# Swapping side chains on a minibinder for a Rufibacter protein

The target is a STAS/SEC14 domain-containing protein from Rufibacter.

Target sequence: MPIQLPFVYYQSHAFTIQYDEARSLGMAIWRGKFSKSDLQEAFLILIHVIDKYRLTRWLADDRKMKSMSEEERNWVFENVVPALLSGPLRRMAILPSEDAKQVEDIDHLVERAGDLGDFALRNFGSEEEALEWLMQE

Starting binder: GLKILSYTQEENGISLRLETEDGEATFNFDADNPQEFYQSLFKLFRSLSVDDLESFREAMRKVFPGFPDLFDSYLEQLIRERKEKEKQ

Here is the predicted structure of the unmutated complex.
């Protein structure tokens, strides 16, 4: 059974956002193909929940997420990346997508972002390893 | 175009009264029900005309100086896409 956090913040057909305030942890779980509006809605909501609860840890469950278009990647780079880096989030663990093109999308976004400062981002092959790293002191 | 008739911040959220091309509408945000809030918000954005979206964007900048850049970017793109479709 995949990991579940105790509270569902938002759920749609394309993604679910959950959080656990006690662990200062949020999670997004993607379920496949998505429209541009699905992607933008997910990130708008994600930034809001991080800010509202001052979350410092994030688990991105991208395993079923499909690749983004060039327009979608540019929107994420121009709008979402700066918001994440300027907010309270400090660690993001990624469970990489089965879609190699989506993994390339993420790699390119990280490369374009350059210096992440105090923000750390790492890929993990298992939920257990990801959570262990996110919860380290 | 669209006018914000009133903006009220409440303990659990915000309330907006709007004058749209189709008449008066009320939008309520409940901080304890983000599912309903976001579904209503995005439904509102999808139902507004291009002119109303432009007016909403301008009005929010004036009434809410801390209007999140991410929402402004989203609105800008939505408006651009609808103008392109109207030309087709």
């Amino acid at each position: 059974m995949p990991i579940q956090l105790p509270f569902v913040y938002y759920q749609s057909h394309a993604f679910t956002i959950q959080y656990d305030e006690a662990r200062s942890l949020g999670m997004a779980i993607w379920r496949g193909k998505f429209s541009k509006s699905d992607l933008q809605e997910a990130f708008l909501i994600l930034i809001h929940v991080i800010d509202k609860y001052r979350l410092t840890r994030w688990l991105a469950d991208d395993r079923k997420m499909k690749s983004m278009s060039e327009e979608e990647r540019n929107w994420v780079f121009e709008n979402v990346v700066p918001a994440l880096l300027s907010g309270p989030l400090r660690r993001m663990a990624i469970l990489p997508s089965e879609d190699a093109k989506q993994v390339e999308d993420i790699d390119h976004l990280v490369e374009r972002a350059g210096d992440l400062g105090d923000f750390a981002l790492r890929n993990f092959g298992s939920e257990e390893e990801a959570l262990e790293w996110l919860m380290q002191e | 175009g669209l006018k914000i008739l009133s903006y009220t911040q409440e303990e659990n959220g915000i309330s907006l009264r709007l004058e749209t091309e189709d008449g008066e509408a009320t939008f309520n945000f409940d901080a304890d029900n983000p599912q309903e809030f976001y579904q209503s918000l995005f439904k509102l954005f999808r139902s507004l005309s291009v002119d109303d979206l432009e007016s909403f964007r301008e009005a929010m900048r004036k009434v809410f100086p801390g209007f999140p850049d991410l929402f402004d970017s989203y609105l800008e793109q939505l408006i651009r896409e609808r103008k392109e479709k109207e030309k087709q």

All structures and binding changes below were predicted by computer, and none was measured.

## F29Y and Y38E

Binder F29, in strand 3, had no lasting target contact, while Y38, in helix 1, lay against target Y9, Y10, I45 and H48 and hydrogen-bonded to H48. With F29Y and Y38E, predicted affinity fell far below that of the starting design, the current lead. No reliable complex emerged. A charged glutamate probably suited this largely nonpolar patch poorly, though F29Y may have contributed.

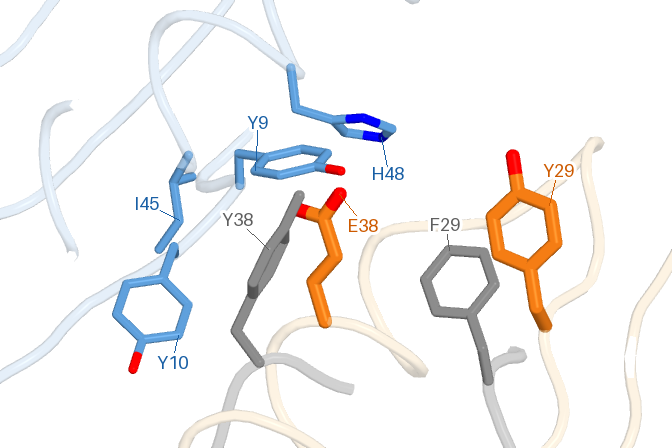
Y38E and F29Y near target Y9, Y10, I45 and H48, with old side chains gray, new ones orange and target residues blue. The close-ups each come from a single predicted structure, whose polar contacts are dashed; some don't hold up in repeat predictions, and the text doesn't count them.

## Y38F and S73I

Y38F removed the hydroxyl from binder Y38, and S73I replaced a helix 3 serine that hydrogen-bonded to target W75 and N79. Predicted binding was on par with the current lead, which stayed. F38 kept the same neighbors without the hydrogen bond, I73 rested against target N79, and binder F42 lost touch with target L44. The ring at 38 apparently mattered more than its hydroxyl.

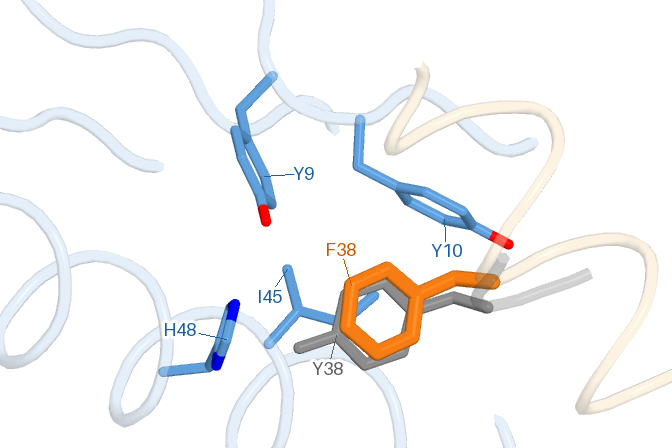
Y38F beside target Y9, Y10, I45 and H48.

## Y38L and Q39L

Leucines replaced binder Y38 and its neighbor Q39, both of which touched target Y10. When this pair was modeled, the complex was greatly destabilized, and the binder's placement became uncertain. Leucine is hydrophobic but lacks a flat ring, so it may have fitted the target's tyrosines poorly. The loss of Q39 could also have counted.

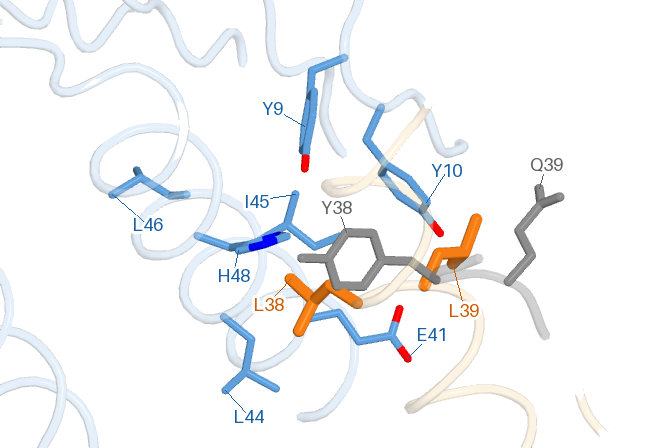
Y38L and Q39L overlaid on the lead's pose, near target Y9, Y10, I45 and H48.

## Y38K and F42A

This variant altered binder Y38 together with F42, which sat one helical turn away against target E41 and L44. Carrying Y38K and F42A, the binder was expected to lose much of its affinity, and it found no dependable position. Removing both rings likely stripped helix 1 of much of its packing surface.

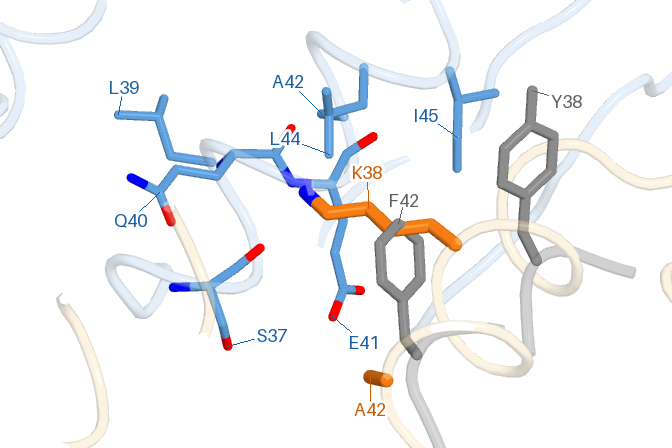
Y38K and F42A overlaid on the lead's pose, near target E41, L44 and I45.

## F71Y and Y74R

In binder helix 3, F71 touched target L44, and Y74 touched Q40 and L44. Computed binding of the F71Y and Y74R variant was far weaker than the current lead's, with no trustworthy arrangement. Both swaps brought polar groups toward a leucine, which cannot repay them for shedding water, so either may have hurt.

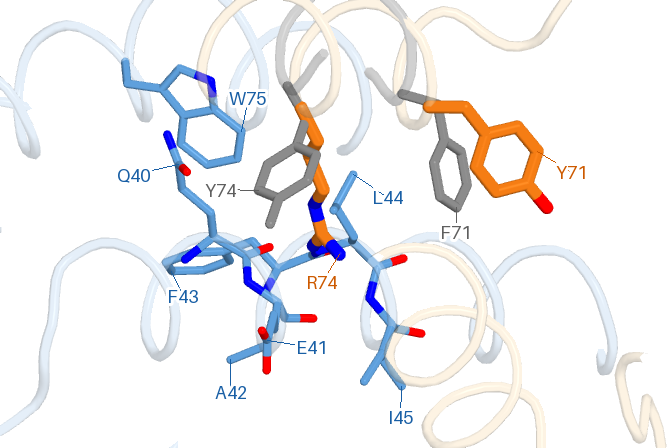
Y74R and F71Y overlaid on the lead's pose, near target Q40, L44 and W75.

## Q39G and Y74I

Binder Q39 lay against target Y10, and Y74 against target Q40 and L44. Modeling Q39G with Y74I left the complex far less stable and its geometry unresolved. Glycine tends to loosen helices, and isoleucine has less reach than tyrosine, so both binding helices may have suffered.

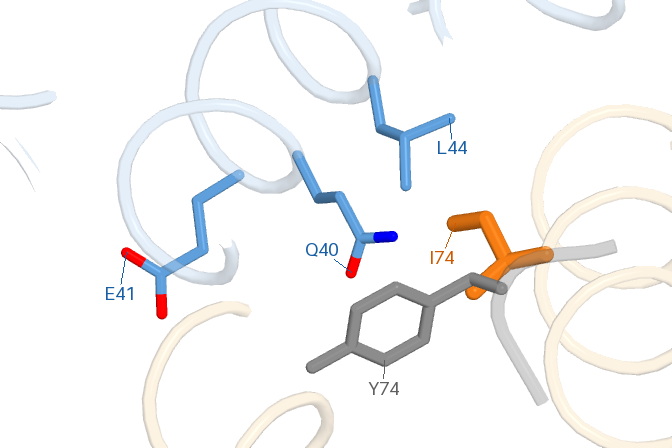
Y74I beside target Q40, E41 and L44.

## Y38H and E76K

Y38H put a smaller ring against target Y9, Y10, I45 and H48, while E76K reversed a helix 3 charge that had no regular target partner. Predicted affinity fell, and the current lead stayed. H38 kept those neighbors but hydrogen-bonded to target Y9 instead of H48, and K76 remained out of contact. These contacts did not reveal which swap was costly.

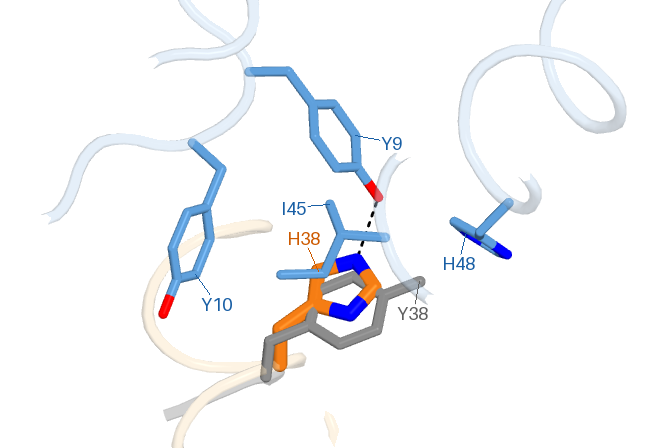
Y38H beside target Y9, Y10, I45 and H48.

## F29H and P34V

Binder F29 stood clear of the target, whereas P34, in helix 1, touched target Y9. The F29H and P34V variant was predicted to bind more weakly than the current lead. Yet H29 gained a hydrogen bond to target Y9, and V34 still touched that tyrosine. The cost may have lain within the binder, through losing a rigid proline or a hydrophobic ring.

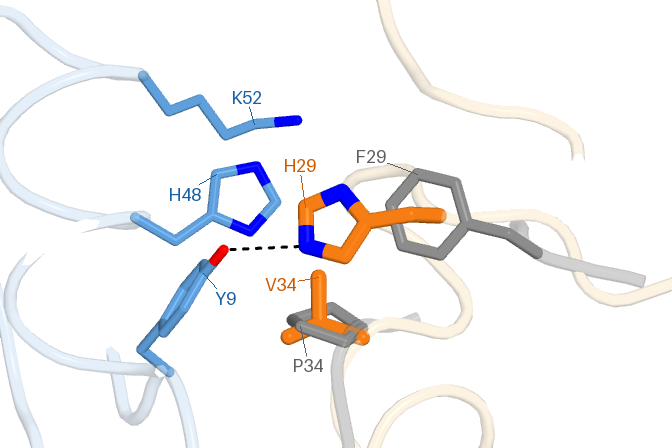
P34V and F29H near target Y9, H48 and K52.

## Q35F and L70M

Binder Q35, in helix 1, touched target Y10 and Q11 and hydrogen-bonded to the Q11 backbone. L70, in helix 3, nestled among target L44, I47, W75 and N79. With Q35F and L70M, the modeled complex was severely destabilized and had no credible docking position. Phenylalanine's side chain cannot supply that hydrogen bond, and flexible methionine may have fitted less snugly than leucine.

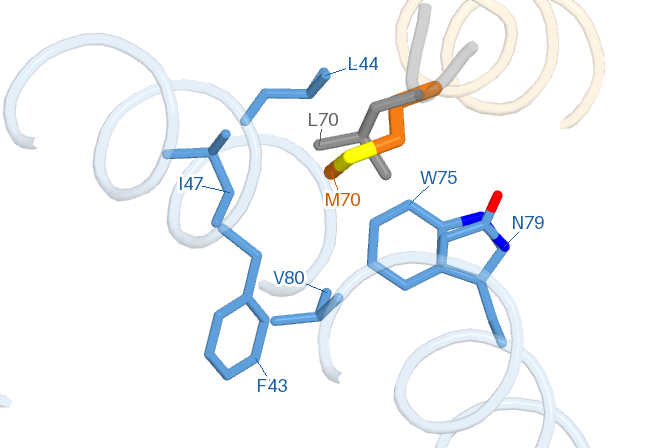
L70M among target L44, I47, W75 and N79.

## Y74E and E81P

Binder Y74 covered target Q40 and L44, while E81, farther along helix 3, formed a salt bridge with target K36 but lay near the like-charged target E71. Given Y74E and E81P, expected affinity dropped steeply, and no clear binding mode remained. Likely causes included a charge beside target L44, the missing salt bridge and proline's tendency to break helices.

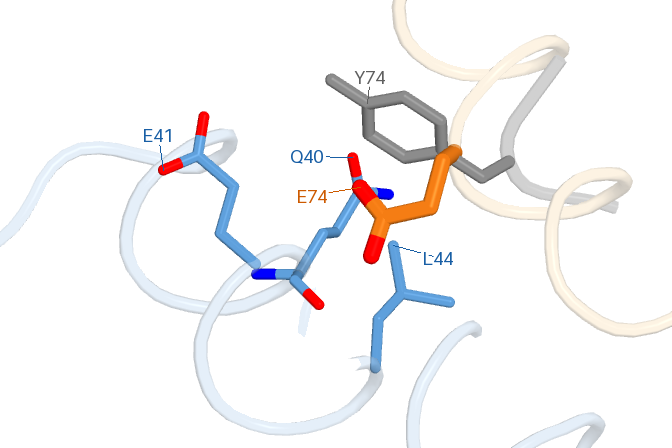
Y74E overlaid on the lead's pose, near target Q40, E41 and L44.

## F42K and R46K

Binder F42 rested against target E41 and L44, and R46, also in helix 1, formed a salt bridge with E41. The double-lysine variant's predicted binding was far weaker than the current lead's, and its placement was unreliable. Extra positive charge near target E41 apparently could not replace the ring's packing, arginine's broader hydrogen-bonding group, or both.

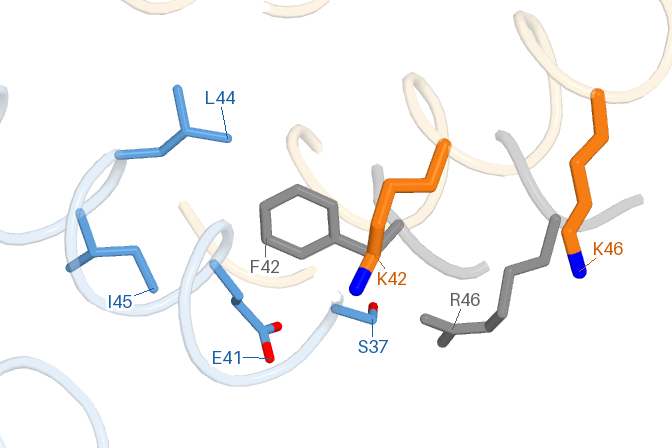
F42K and R46K near target S37, E41, L44 and I45.

## F42A and Y74K

Binder F42 and Y74 both touched target L44, from different helices. When F42A and Y74K were modeled, the complex lost much of its stability and had no well-defined structure. Together the swaps probably left that leucine poorly covered.

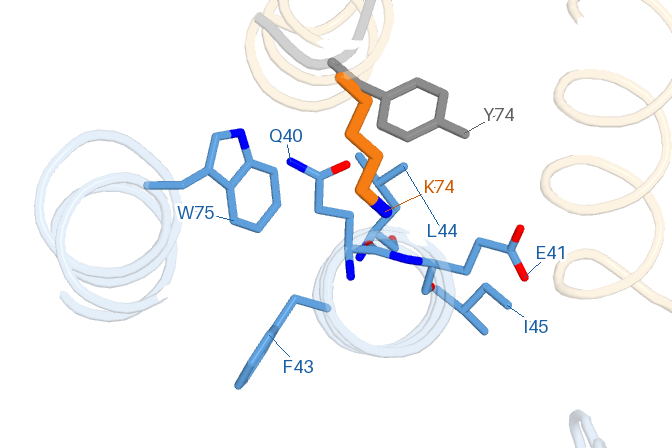
Y74K overlaid on the lead's pose, near target Q40, L44 and W75.

## Q35E and Y38L

Binder Q35 and Y38 both met the target strand that carries Y9, Y10 and Q11. With Q35E and Y38L, predicted affinity fell sharply, and the binder could not be placed with confidence. Glutamate lacks glutamine's hydrogen-bond donor, which may have mattered at the target Q11 backbone, and the ring at 38 was gone again.

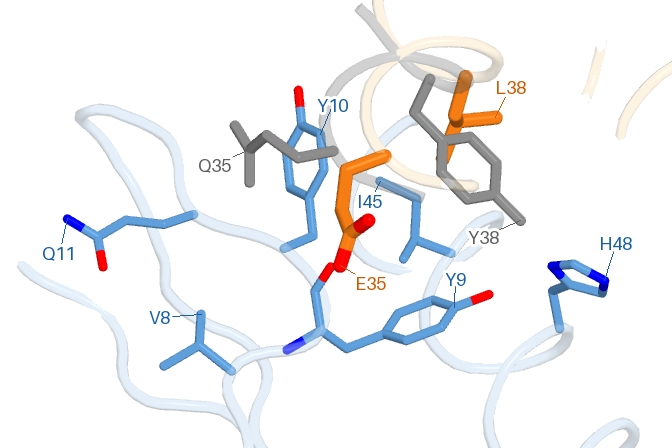
Y38L and Q35E overlaid on the lead's pose, near target Y9, Y10, Q11 and H48.

## F42Y and L70G

F42Y added a hydroxyl to the binder ring beside target E41 and L44, and L70G removed the side chain touching target L44, I47, W75 and N79. Computed binding was far below the current lead's, with no convincing complex. The cavity left by glycine seemed the likelier cause, though F42Y was never tested alone.

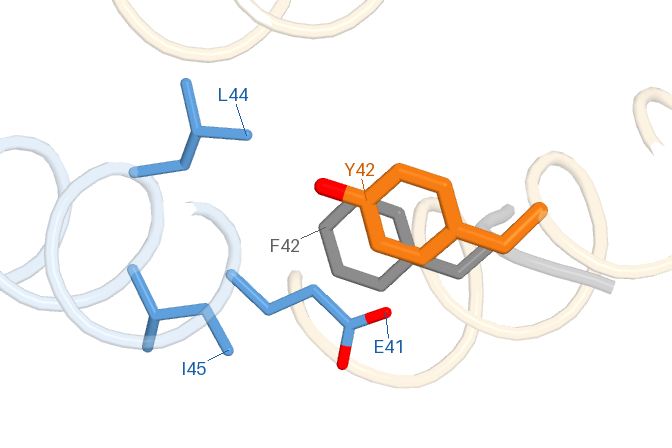
F42Y beside target E41, L44 and I45.

## A31E and L44I

Binder A31, in a loop, hydrogen-bonded through its backbone to target K52. The binder's own L44, in helix 1, had no lasting target contact. When A31E and L44I were modeled, the complex was stabilized, and this variant became the current lead.

E31 kept the backbone bond, and I44 stayed off the interface. Elsewhere, binder Y74 gained a hydrogen bond to target Q40, and binder Q77 gained one to target W75. A negative charge near target K52 may have helped, although no salt bridge appeared. Alternatively, I44 may have adjusted how the binder's helices sat.

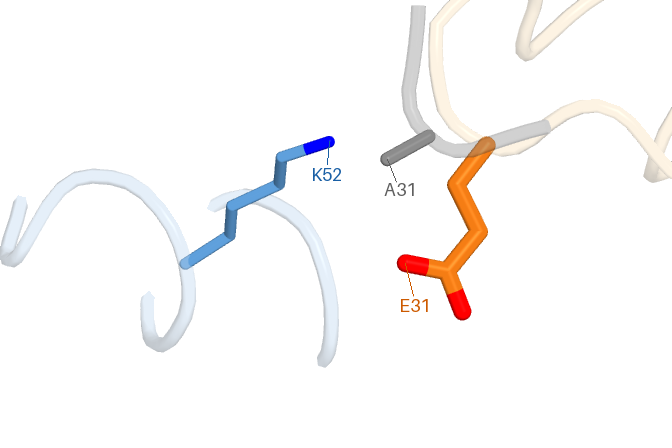
A31E beside target K52.

## L16I and Y38H

Binder L16, in strand 2, made no persistent target contact. In the current lead, Y38 touched target Y9, Y10, I45 and H48 and hydrogen-bonded to Y9 and H48. With L16I and Y38H added, predicted affinity rose, and both swaps were kept.

I16 remained off the interface. H38 retained target Y9, Y10 and I45, including the Y9 hydrogen bond, but left H48, which binder L70 now touched. Binder R46 gained a salt bridge to target D38, while binder E31 lost its bond to target K52. The smaller ring may have let the binder settle differently. However, Y38H had fared worse alongside E76K, so its value may have depended on the accompanying swaps.

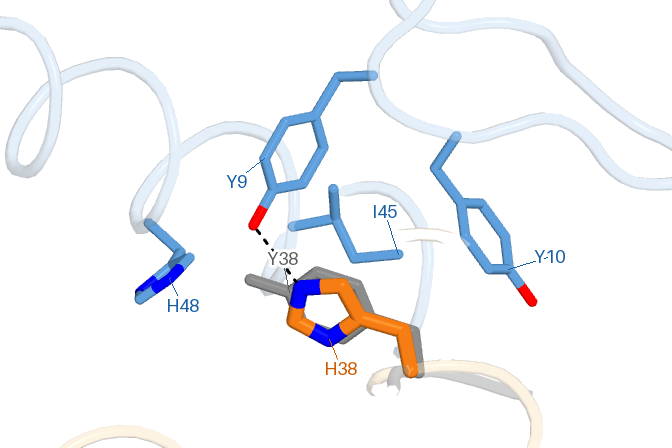
Y38H beside target Y9, Y10, I45 and H48.

## The final design

The best design carried L16I, A31E, Y38H and L44I. It was predicted to bind far better than the starting design, with a confidently modeled interface.

Final binder: GLKILSYTQEENGISIRLETEDGEATFNFDEDNPQEFHQSLFKIFRSLSVDDLESFREAMRKVFPGFPDLFDSYLEQLIRERKEKEKQ

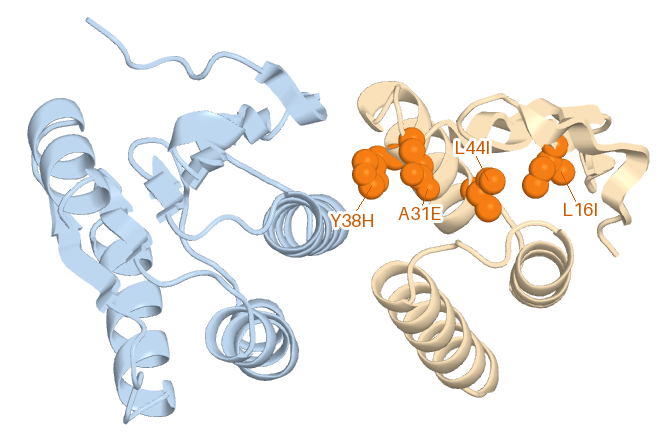
The final complex, with the target pale blue, the binder pale orange and the changed side chains as orange spheres.

## What this target wants

Because swaps came in pairs, each position's preference is an inference. The predictions favored a ring at binder position 38, against target Y9, Y10 and I45: tyrosine, phenylalanine or, in a suitable background, histidine. Nearby, they favored keeping binder P34 against target Y9, Q39 against Y10, and Q35 bonded to the Q11 backbone.

Along the target's central helical contact surface, they favored large hydrophobic or aromatic side chains: binder F42 against target E41 and I45, and binder L70, F71 and Y74 around target L44. Polar partners completed the edges, with binder R46 meeting target D38 and E41, Y74 bonding to target Q40, and Q77 to target W75.

The predictions disfavored variants that put charges at binder positions 38, 42 or 74, replaced those rings with aliphatic side chains, or introduced glycine or proline into the binding helices. Conservative swaps away from the interface deserved attention, since each improved variant included a leucine-to-isoleucine change there.